# Reading an antibody interface with a DUF4854 protein

The starting design is an antibody Fv, made of heavy (HC) and light (LC) variable domains, that sits against a DUF4854 domain-containing protein from Lachnospiraceae. Its first light-chain loop, CDR-L1, reaches between target helices to the strands beneath, with CDR-L2 alongside. Structures and outcomes here are computed rather than measured, with each change judged by how a prediction model rates the interface.

Target: MEDFVNSDIMQQQLETQLASLEGSGIALNLTAEDNKLIYNFTIEDADLSAALAADPSTLESSLQSQASTFESVASSLKAAVEVENPVVVVRYLDNTGAEIVAQEFAG

Starting design: VH: QVQLVQSGSELKKPGASVKVSCKASGYTFTDYDMHWVRQAPGQGLEWMGWIDTDTGEPTYADDFKGRFVFSLDTSVSTAYLQISSLKAEDTAVYYCARDSYNKYSIIYWGQGTLVTVSS VL: DIVMTQSPLSLPVTPGEPASISCKSSQSHIAGIADLATLAWYLQKPGQSPQLLIYWGFQRFSGVPDRFSGSGSGTDFTLKISRVEAEDVGVYYCKQKRGLFAFGQGTKLEIK

Predicted structure:
């Protein structure tokens, strides 16, 4: 998984995604762990972080609306990596790096 | 107290030019970018673009690349919109508006400047 | 270039009744919450400059009455007014940022 995250194709896609997020107050960092490709989204504003942590249902609804997107990514990993049962994890972190919500998506 | 005060209304003929001013007060002018927004009579708000008040670099929406020019005079905390080769379809109210970044979006608007283009 | 589509474009309402305005974006962010975090709602009262009502898609700006609320998921966003008052007359705009800015077409709220 780590080699795939560092691949030219994934780094080019990451650059496009970072450009679209510029000025949104949401940062993205991709990481790899065992069979997991992890999207780490950080909510940079302290007040927005507090509001979303107080009622995580907004983030949960956002994750549900994107389920097909991340399931599609997980499905594509099966052909791209040799790791058994690859999955995508999406994490939302507050402005201090603490996890608010996380969800796993399988292909 | 943040204020954006625009120049007065203009009556122009087709082919002329106009320069609308937006004087800012109550904050450090170069800390926040300035937007321009058009509203034709009876129509909705139309984002024209912004100017980086620190570097002077403008960004234009596609429909406003050409005859529309954003500029600054930072010594008097003023943003300008210049429209050349005026057409009747340029008749509108033009607003300046201060960017407040990703927290509040746009809060502070000028009072608007009516530019009327008629023969 | 992101396009914001509002509905309805005209909204006649009886005073005291609720109102709901929809806004849809043509594109989304990879972080879906960024779609909501960059969404704002404005009211332009007759003869006035626009004024901010809601930012981050759900947060009321200072001084905005609690009868106004915003929500959204994916590319779909809603502004609700629980009880319309005469002072709420004007044109409502959603606005999104995705690199560039885009306004919706506006929804004219009128009293029947």
């Amino acid at each position: 998984m780590e080699d795939f995250v560092n691949s030219d194709i994934m780094q080019q896609q990451l650059e496009t995604q970072l450009a679209s997020l510029e000025g949104s107050g949401i940062a993205l960092n991709l990481t790899a762990e065992d069979n997991k490709l992890i999207y780490n989204f950080t909510i940079e504003d302290a007040d927005l972080s507090a509001a979303l942590a107080a009622d995580p249902s907004t983030l949960e609804s956002s994750l549900q609306s994107q389920a097909s997107t991340f399931e599609s990514v997980a499905s594509s990993l099966k052909a791209a990596v040799e790791v058994e049962n690859p999955v995508v994890v999406v994490r939302y972190l507050d402005n201090t790096g603490a996890e608010i919500v996380a969800q796993e998506f399988a292909g | 107290q943040v204020q954006l005060v625009q120049s007065g209304s203009e009556l122009k003929k087709p082919g002329a030019s106009v320069k609308v001013s937006c004087k800012a007060s109550g904050y450090t002018f170069t800390d926040y970018d300035m937007h321009w927004v058009r509203q034709a009579p009876g129509q909705g708000l139309e984002w024209m673009g912004w100017i980086d008040t620190d570097t002077g670099e403008p960004t234009y929406a596609d429909d406003f690349k050409g005859r529309f020019v954003f500029s600054l005079d930072t010594s008097v905390s003023t943003a300008y919109l210049q429209i050349s080769s005026l057409k009747a379809e340029d008749t509108a109210v033009y607003y300046c508006a201060r960017d407040s970044y990703n927290k509040y979006s746009i809060i502070y608007w000028g009072q608007g400047t009516l530019v009327t283009v008629s023969s | 270039d992101i396009v914001m589509t509002q509905s309805p474009l005209s909204l006649p309402v009886t005073p005291g009744e609720p109102a709901s305005i929809s806004c849809k974006s043509s594109q989304s962010h990879i972080a879906g919450i960024a779609d909501l975090a960059t969404l704002a709602w404005y009211l332009q009262k007759p003869g006035q400059s626009p004024q901010l009502l809601i930012y981050w898609g759900f947060q009321r700006f200072s001084g905005v009455p609690d009868r106004f609320s915003g929500s959204g998921s994916g590319t779909d966003f809603t502004l609700k007014i629980s009880r319309v008052e005469a002072e709420d007359v004007g044109v409502y705009y959603c606005k999104q940022k995705r690199g560039l800015f885009a306004f919706g077409q506006g929804t004219k709220l009128e009293i029947k």

Numbering runs sequentially along each chain, not by an antibody scheme. Binder residues carry HC or LC; unlabelled residues belong to the target. Each mutant is made from, and compared with, the baseline, meaning the best design so far.

## CDR-L1 between the target's helices

Q: LC Ala34 rests on Ile26, and LC Leu36 grazes Thr58. What happens with LC A34E and LC L36R together?

A: Predicted binding is much weaker, so the baseline stays. The model cannot place this mutant reliably. A charge beside nonpolar Ile26 may be costly, but neither replacement is tested alone.

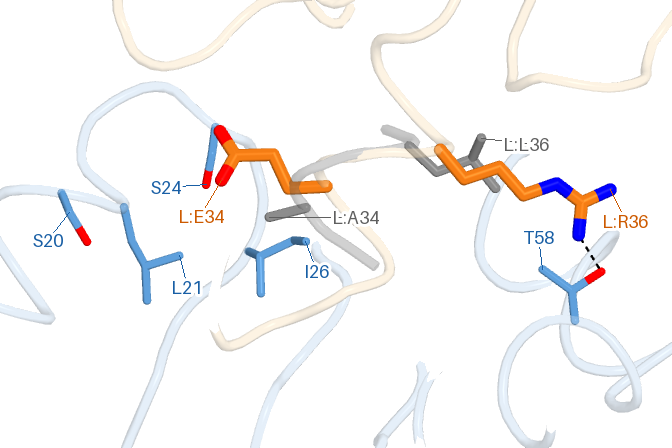
LC A34E and LC L36R near Ile26 and Thr58, with old side chains gray, new ones orange and target residues blue. Here and below, any dashes link polar atoms that lie close in one sampled model; a bond that most other predictions lack is treated as absent in the text.

Q: LC Ala31 sets its methyl group against Phe41. How does LC A31Q fare?

A: The modelled interface deteriorates sharply, and alanine is kept. No dependable pose emerges; the longer, polar glutamine plausibly fits badly against the aromatic ring.

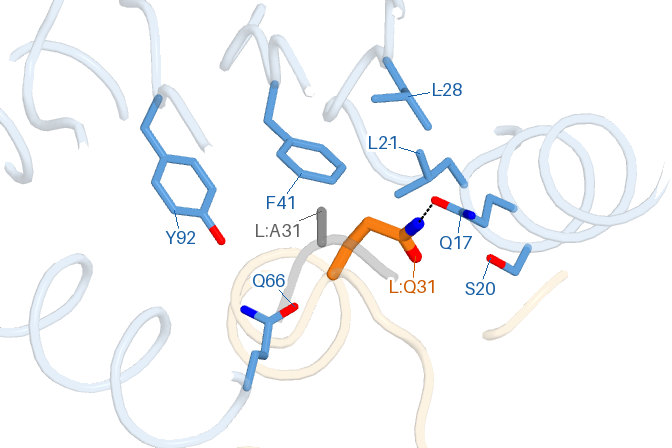
LC A31Q with Leu21, Phe41 and Tyr92.

Q: LC Ile30 lies against Gln17, Leu21, Phe41 and Phe70, while its backbone hydrogen-bonds to Gln66. What does LC I30F do?

A: This mutant is a poorer predicted binder and is set aside. The ring reaches Leu28 but gives up Phe70, and the backbones of LC Phe30 and LC Gly32 lose their bonds to Gln66. The extra bulk seems to shift the loop.

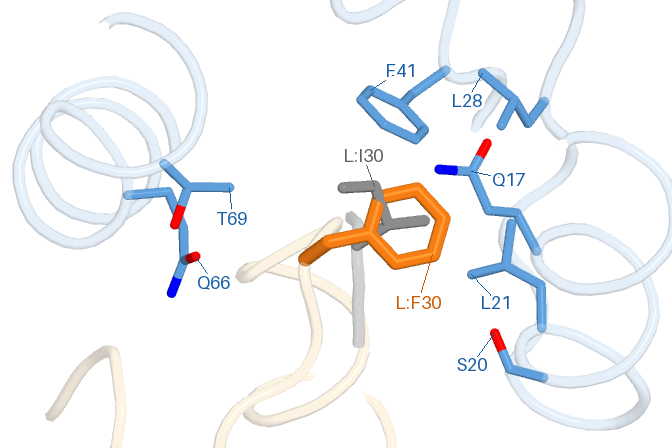
LC I30F with Gln17, Leu21, Leu28, Phe41 and Gln66.

Q: LC Ile33 touches Ile26, Leu52, Leu59 and Tyr92, with a backbone bond to Ser62. LC Trp56 covers Asp45, Asp47 and Leu48, and LC Arg98 brushes Ser20. What follows from LC I33P, LC W56R and LC R98K?

A: Predicted binding is far weaker, and none is retained. There is no trustworthy pose to inspect. Proline removes a backbone hydrogen-bond donor and arginine displaces a broad aromatic surface, so either could contribute.

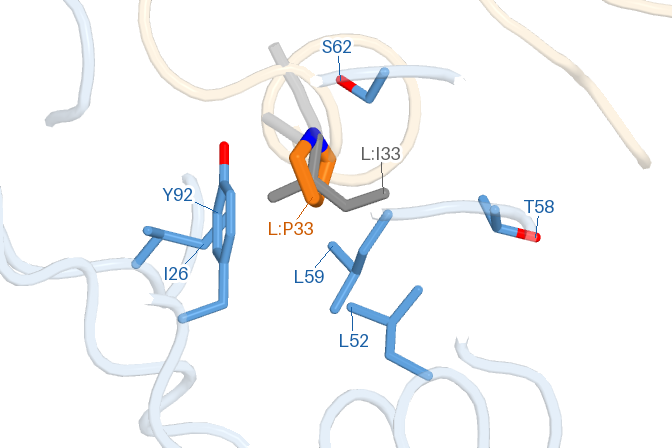
LC I33P with Ile26, Leu52, Leu59, Ser62 and Tyr92.

Q: LC Gly32 bonds to Gln66 and Tyr92 through its backbone. What if it gains a side chain, as in LC G32R?

A: The modelled interface deteriorates, leaving the baseline unchanged. Arginine leans on Ser62 and Gln66 and keeps the Gln66 bond, but the Tyr92 bond disappears, as does the one from LC Ile33 to Ser62. So long a side chain may push the neighboring backbone out of position.

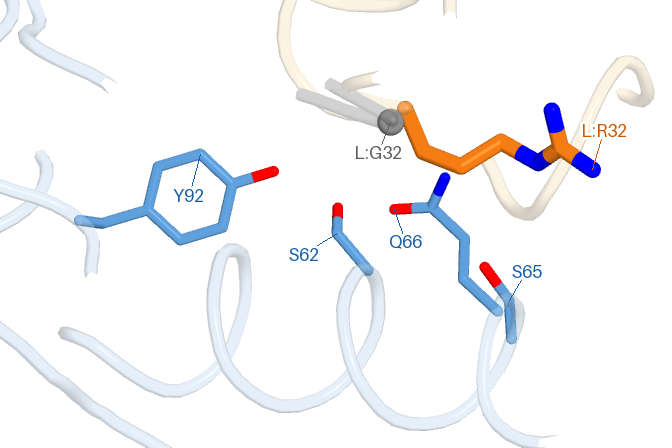
LC G32R with Ser62, Ser65, Gln66 and Tyr92.

## The flank along Ser24, Ile26 and Leu48

Q: LC Leu39 has no consistent contact with the target. What is the effect of LC L39V?

A: Predicted binding is weaker, so leucine remains. Valine makes no consistent contact either, yet LC His29 loses its backbone bond to Gln66 and LC Thr38 leaves Ser24. This position may support the loop's shape indirectly.

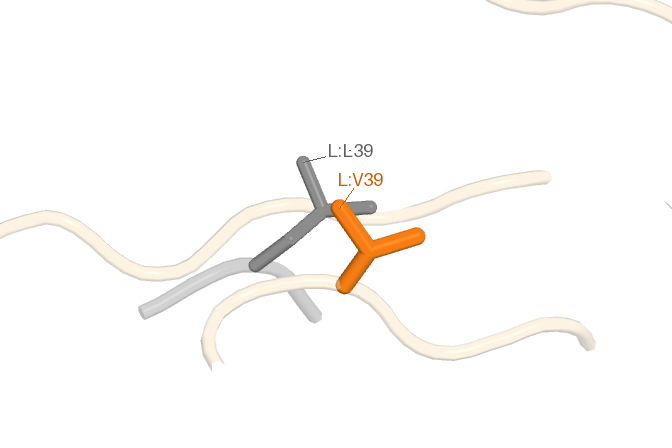
LC L39V, with no target residue close enough to be drawn.

Q: LC Ala37 only skims Ser24 and Leu48. How does LC A37I compare?

A: The modelled interface improves greatly, and this mutant becomes the baseline. Isoleucine settles against Ile26 and Leu48, although LC Ala34 eases off Ile26. The larger branched side chain probably fills a hydrophobic gap that alanine leaves open.

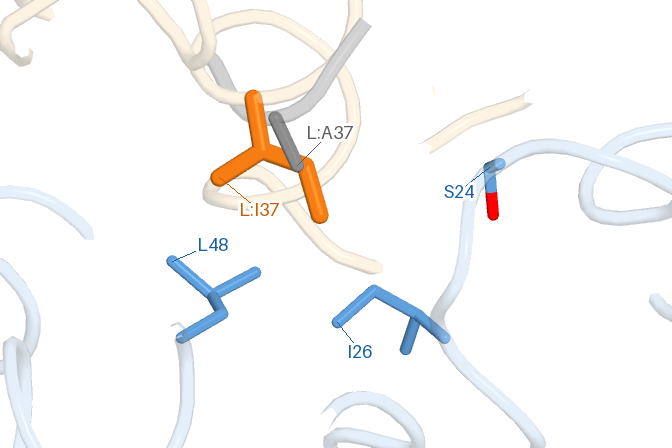
LC A37I with Ser24, Ile26 and Leu48.

Q: LC Ala34 now just brushes Leu21, Ser24 and Ile26, LC Ile37 meets Ile26 and Leu48, and LC Thr38 rests on Ser24. What comes of LC A34I, LC I37V and LC T38D?

A: The result is a poorer predicted binder, and the baseline holds. LC Ile34 reaches Ser24 and Ile26, but LC Val37 keeps only Leu48 and LC Asp38 finds no lasting partner. LC Ile30 also loses Leu21 and Phe41, suggesting that the combination unseats the loop.

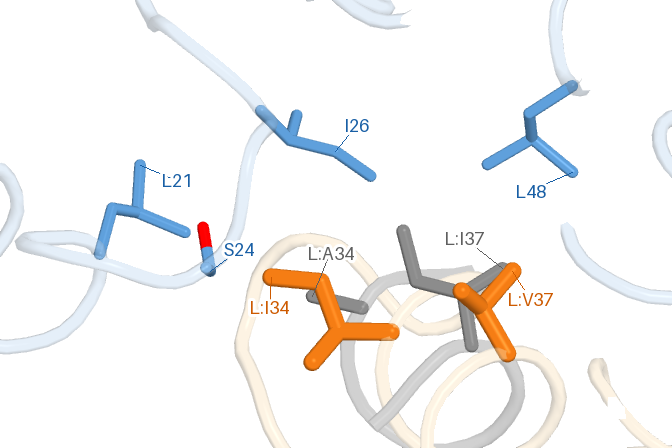
LC A34I and LC I37V with Leu21, Ser24, Ile26 and Leu48.

Q: LC His29 touches Leu21 and bonds to the Ser20 backbone, while its own backbone bonds to Gln66. LC Thr38 still rests on Ser24. What do LC H29R and LC T38N bring?

A: Predicted binding is stronger, and both replacements are carried forward. LC Arg29 preserves histidine's contacts and also lies along Ser20 and Ser24, while LC Asn38 adds a hydrogen bond to the Ser24 backbone. Hydrogen-bond donors appear to suit this edge, though the credit cannot be divided.

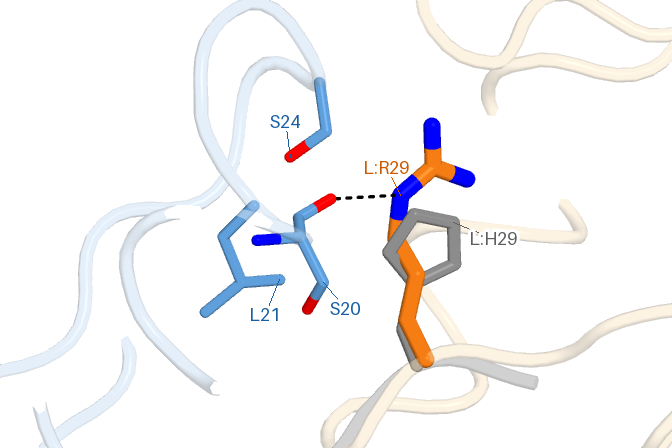
LC H29R with Ser20, Leu21 and Ser24.

## The Phe41 pocket and the CDR-H3 edge

Q: HC Ile106, in CDR-H3, makes no regular target contact, and LC Ala31 sits on Phe41. How do HC I106L and LC A31N perform?

A: The modelled interface deteriorates, and both are dropped. HC Leu106 is likewise unengaged. LC Asn31 keeps Phe41 and bonds to Tyr92, but the backbone bonds from LC Arg29 to Gln66 and LC Ile33 to Ser62 vanish, possibly outweighing the gain.

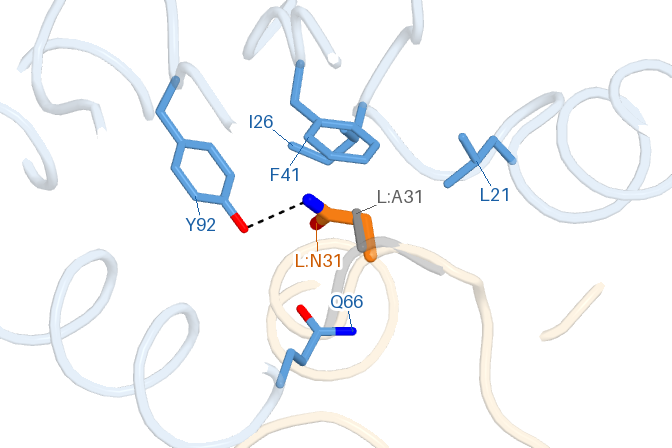
LC A31N with Phe41, Gln66 and Tyr92.

Q: LC Ile30 sits among Gln17, Leu21, Phe41 and Phe70, and LC Asn38 bonds to the Ser24 backbone. What about LC I30Q with LC N38E?

A: This is a much poorer predicted binder, so the baseline stands. LC Gln30 retains only its backbone bond to Gln66, and LC Glu38 hardly reaches Gly23 and Ser24. Glutamine is probably too polar for the pocket, and glutamate cannot donate a hydrogen bond as asparagine can.

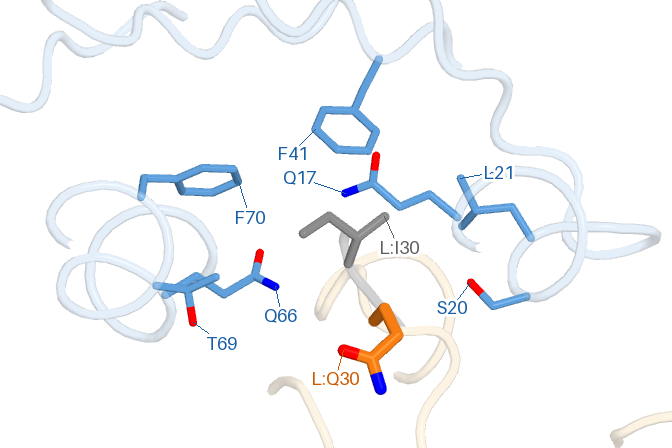
LC I30Q with Gln17, Leu21, Phe41 and Phe70.

Q: LC Ala31 still contacts Phe41. What does LC A31N do by itself?

A: Predicted binding is weaker, and alanine stays. The Tyr92 bond appears again, and the same backbone bonds to Gln66 and Ser62 go. This replacement alone thus produces that trade, probably because anything much larger than alanine crowds the loop.

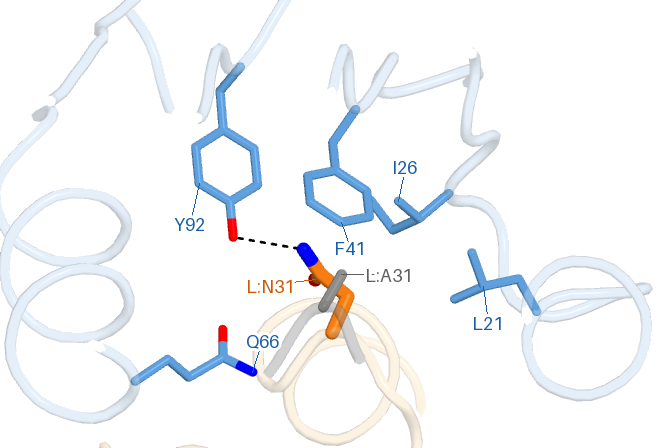
LC A31N with Leu21, Ile26, Phe41 and Tyr92.

Q: HC Tyr104 lightly touches Ser24, Gly25, Asp45 and Leu48. LC Ile30 occupies the Phe41 pocket, and the LC Gly32 backbone bonds to Gln66. What happens with HC Y104H, LC I30F and LC G32S?

A: The modelled interface improves, and all three join the baseline. HC His104 bonds to the Ser24 backbone, and nearby HC Asn102 gains a bond to Asp45. LC Phe30 meets Gln17, Leu28, Tyr39, Phe41 and Phe70, with backbone bonds to Ser20 and Gln66. LC Ser32 bonds to Ser65 while keeping Gln66. Since LC I30F alone is unfavorable in the starting design, its fit may depend on its neighbors, or the other replacements may supply the gain.

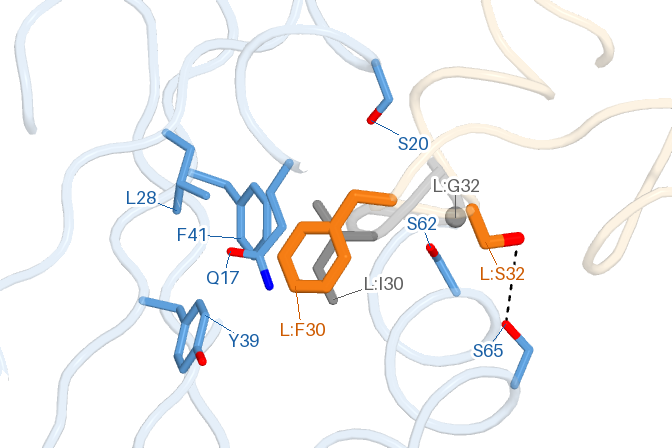
LC I30F and LC G32S with Leu28, Tyr39, Phe41, Ser62 and Ser65.

Q: HC Asn102 bonds to Asp45, LC Ala31 touches Phe41, and LC Arg98 grazes Ser20. Where do HC N102S, LC A31R and LC R98K lead?

A: Predicted binding is much weaker, and the baseline is kept. HC Ser102 scarcely reaches Asp45, LC Arg31 exchanges Phe41 for a backbone bond to Gln66, and LC Lys98 has no stable contact. LC Arg29 also loses Ser20 and Ser24. Crowding at LC position 31 would fit the earlier mutants, though the lost Asp45 bond may matter too.

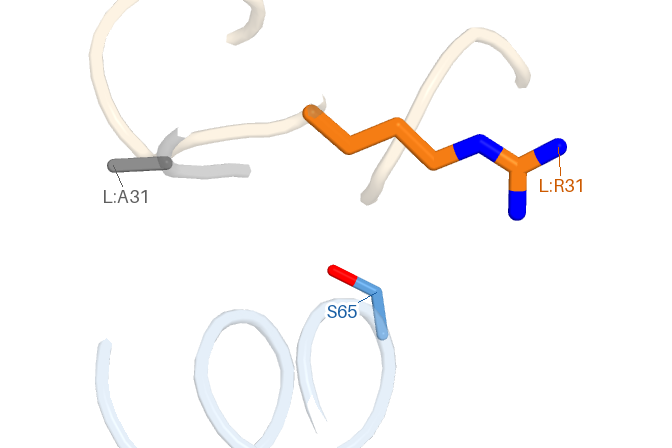
LC A31R with Ser65, the old binder laid onto the new pose.

Q: LC Phe30 contacts Gln17, Leu28, Tyr39, Phe41 and Phe70, and LC Ala34 again rests on Ile26. How do LC F30W and LC A34W turn out?

A: The modelled interface deteriorates markedly, and neither is adopted. LC Trp30 loses Phe70 and the backbone bond to Ser20. LC Trp34 spreads over Leu21, Ser24 and Ile26, while LC Arg29 no longer lies along Ser20 and Ser24 and HC Asn102 loses its Asp45 bond. Together the tryptophans probably exceed the available room.

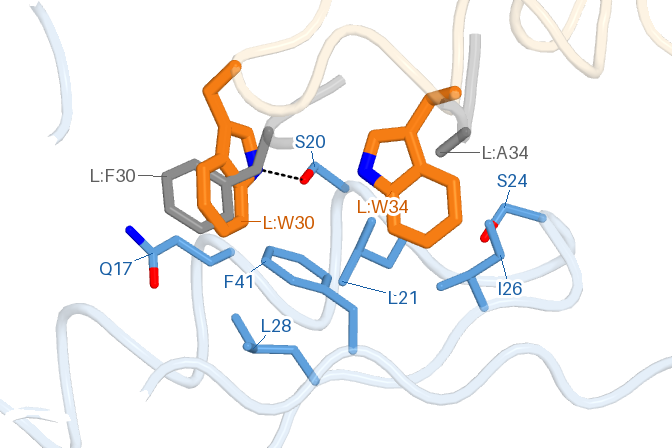
LC F30W and LC A34W with Leu21, Ser24, Ile26, Leu28 and Phe41.

## The whole interface

The best design overall carries HC Y104H with LC H29R, I30F, G32S, A37I and T38N. It is a far better predicted binder than the start, and its interface is modelled with confidence.

Final design: VH: QVQLVQSGSELKKPGASVKVSCKASGYTFTDYDMHWVRQAPGQGLEWMGWIDTDTGEPTYADDFKGRFVFSLDTSVSTAYLQISSLKAEDTAVYYCARDSYNKHSIIYWGQGTLVTVSS VL: DIVMTQSPLSLPVTPGEPASISCKSSQSRFASIADLINLAWYLQKPGQSPQLLIYWGFQRFSGVPDRFSGSGSGTDFTLKISRVEAEDVGVYYCKQKRGLFAFGQGTKLEIK

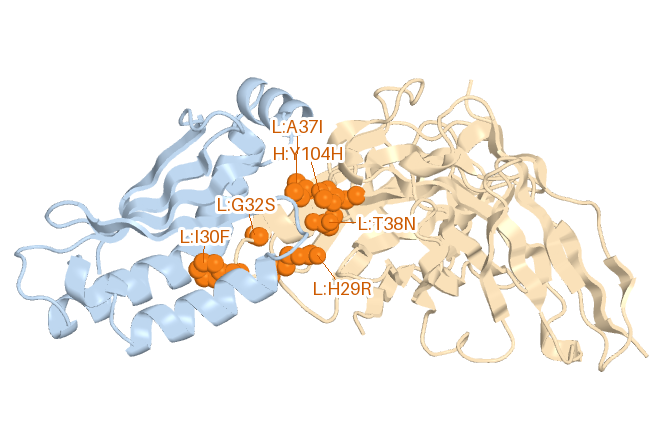
The whole final complex, with the target pale blue, the binder pale orange and side chains that differ from the start as orange spheres.

The predictions favor a CDR-L1 that fills the target's hydrophobic surfaces while keeping backbone bonds to Ser62 and Gln66. LC position 30 wants a nonpolar side chain, either isoleucine or, in the final setting, phenylalanine. LC Ile33 covers Ile26, Leu59 and Tyr92, and LC Ile37, the clearest single gain, bridges Ile26 and Leu48. Beside them, aromatic LC Trp56 and LC Phe58 cover the helix bearing Leu48.

Between these anchors, the predictions prefer small residues: alanine at LC positions 31 and 34, and glycine or serine at LC position 32. Around the rim they favor hydrogen-bond donors, with LC Arg29 facing Ser20, LC Asn38 and HC His104 facing Ser24, and HC Asn102 facing Asp45. They argue against enlarging LC Ala31, putting arginine at LC position 32 or shortening LC Leu39. On the less direct evidence of combined replacements, they also disfavor glutamine or tryptophan at LC position 30, proline at LC position 33, bulk or charge at LC position 34, and acidic side chains at LC position 38.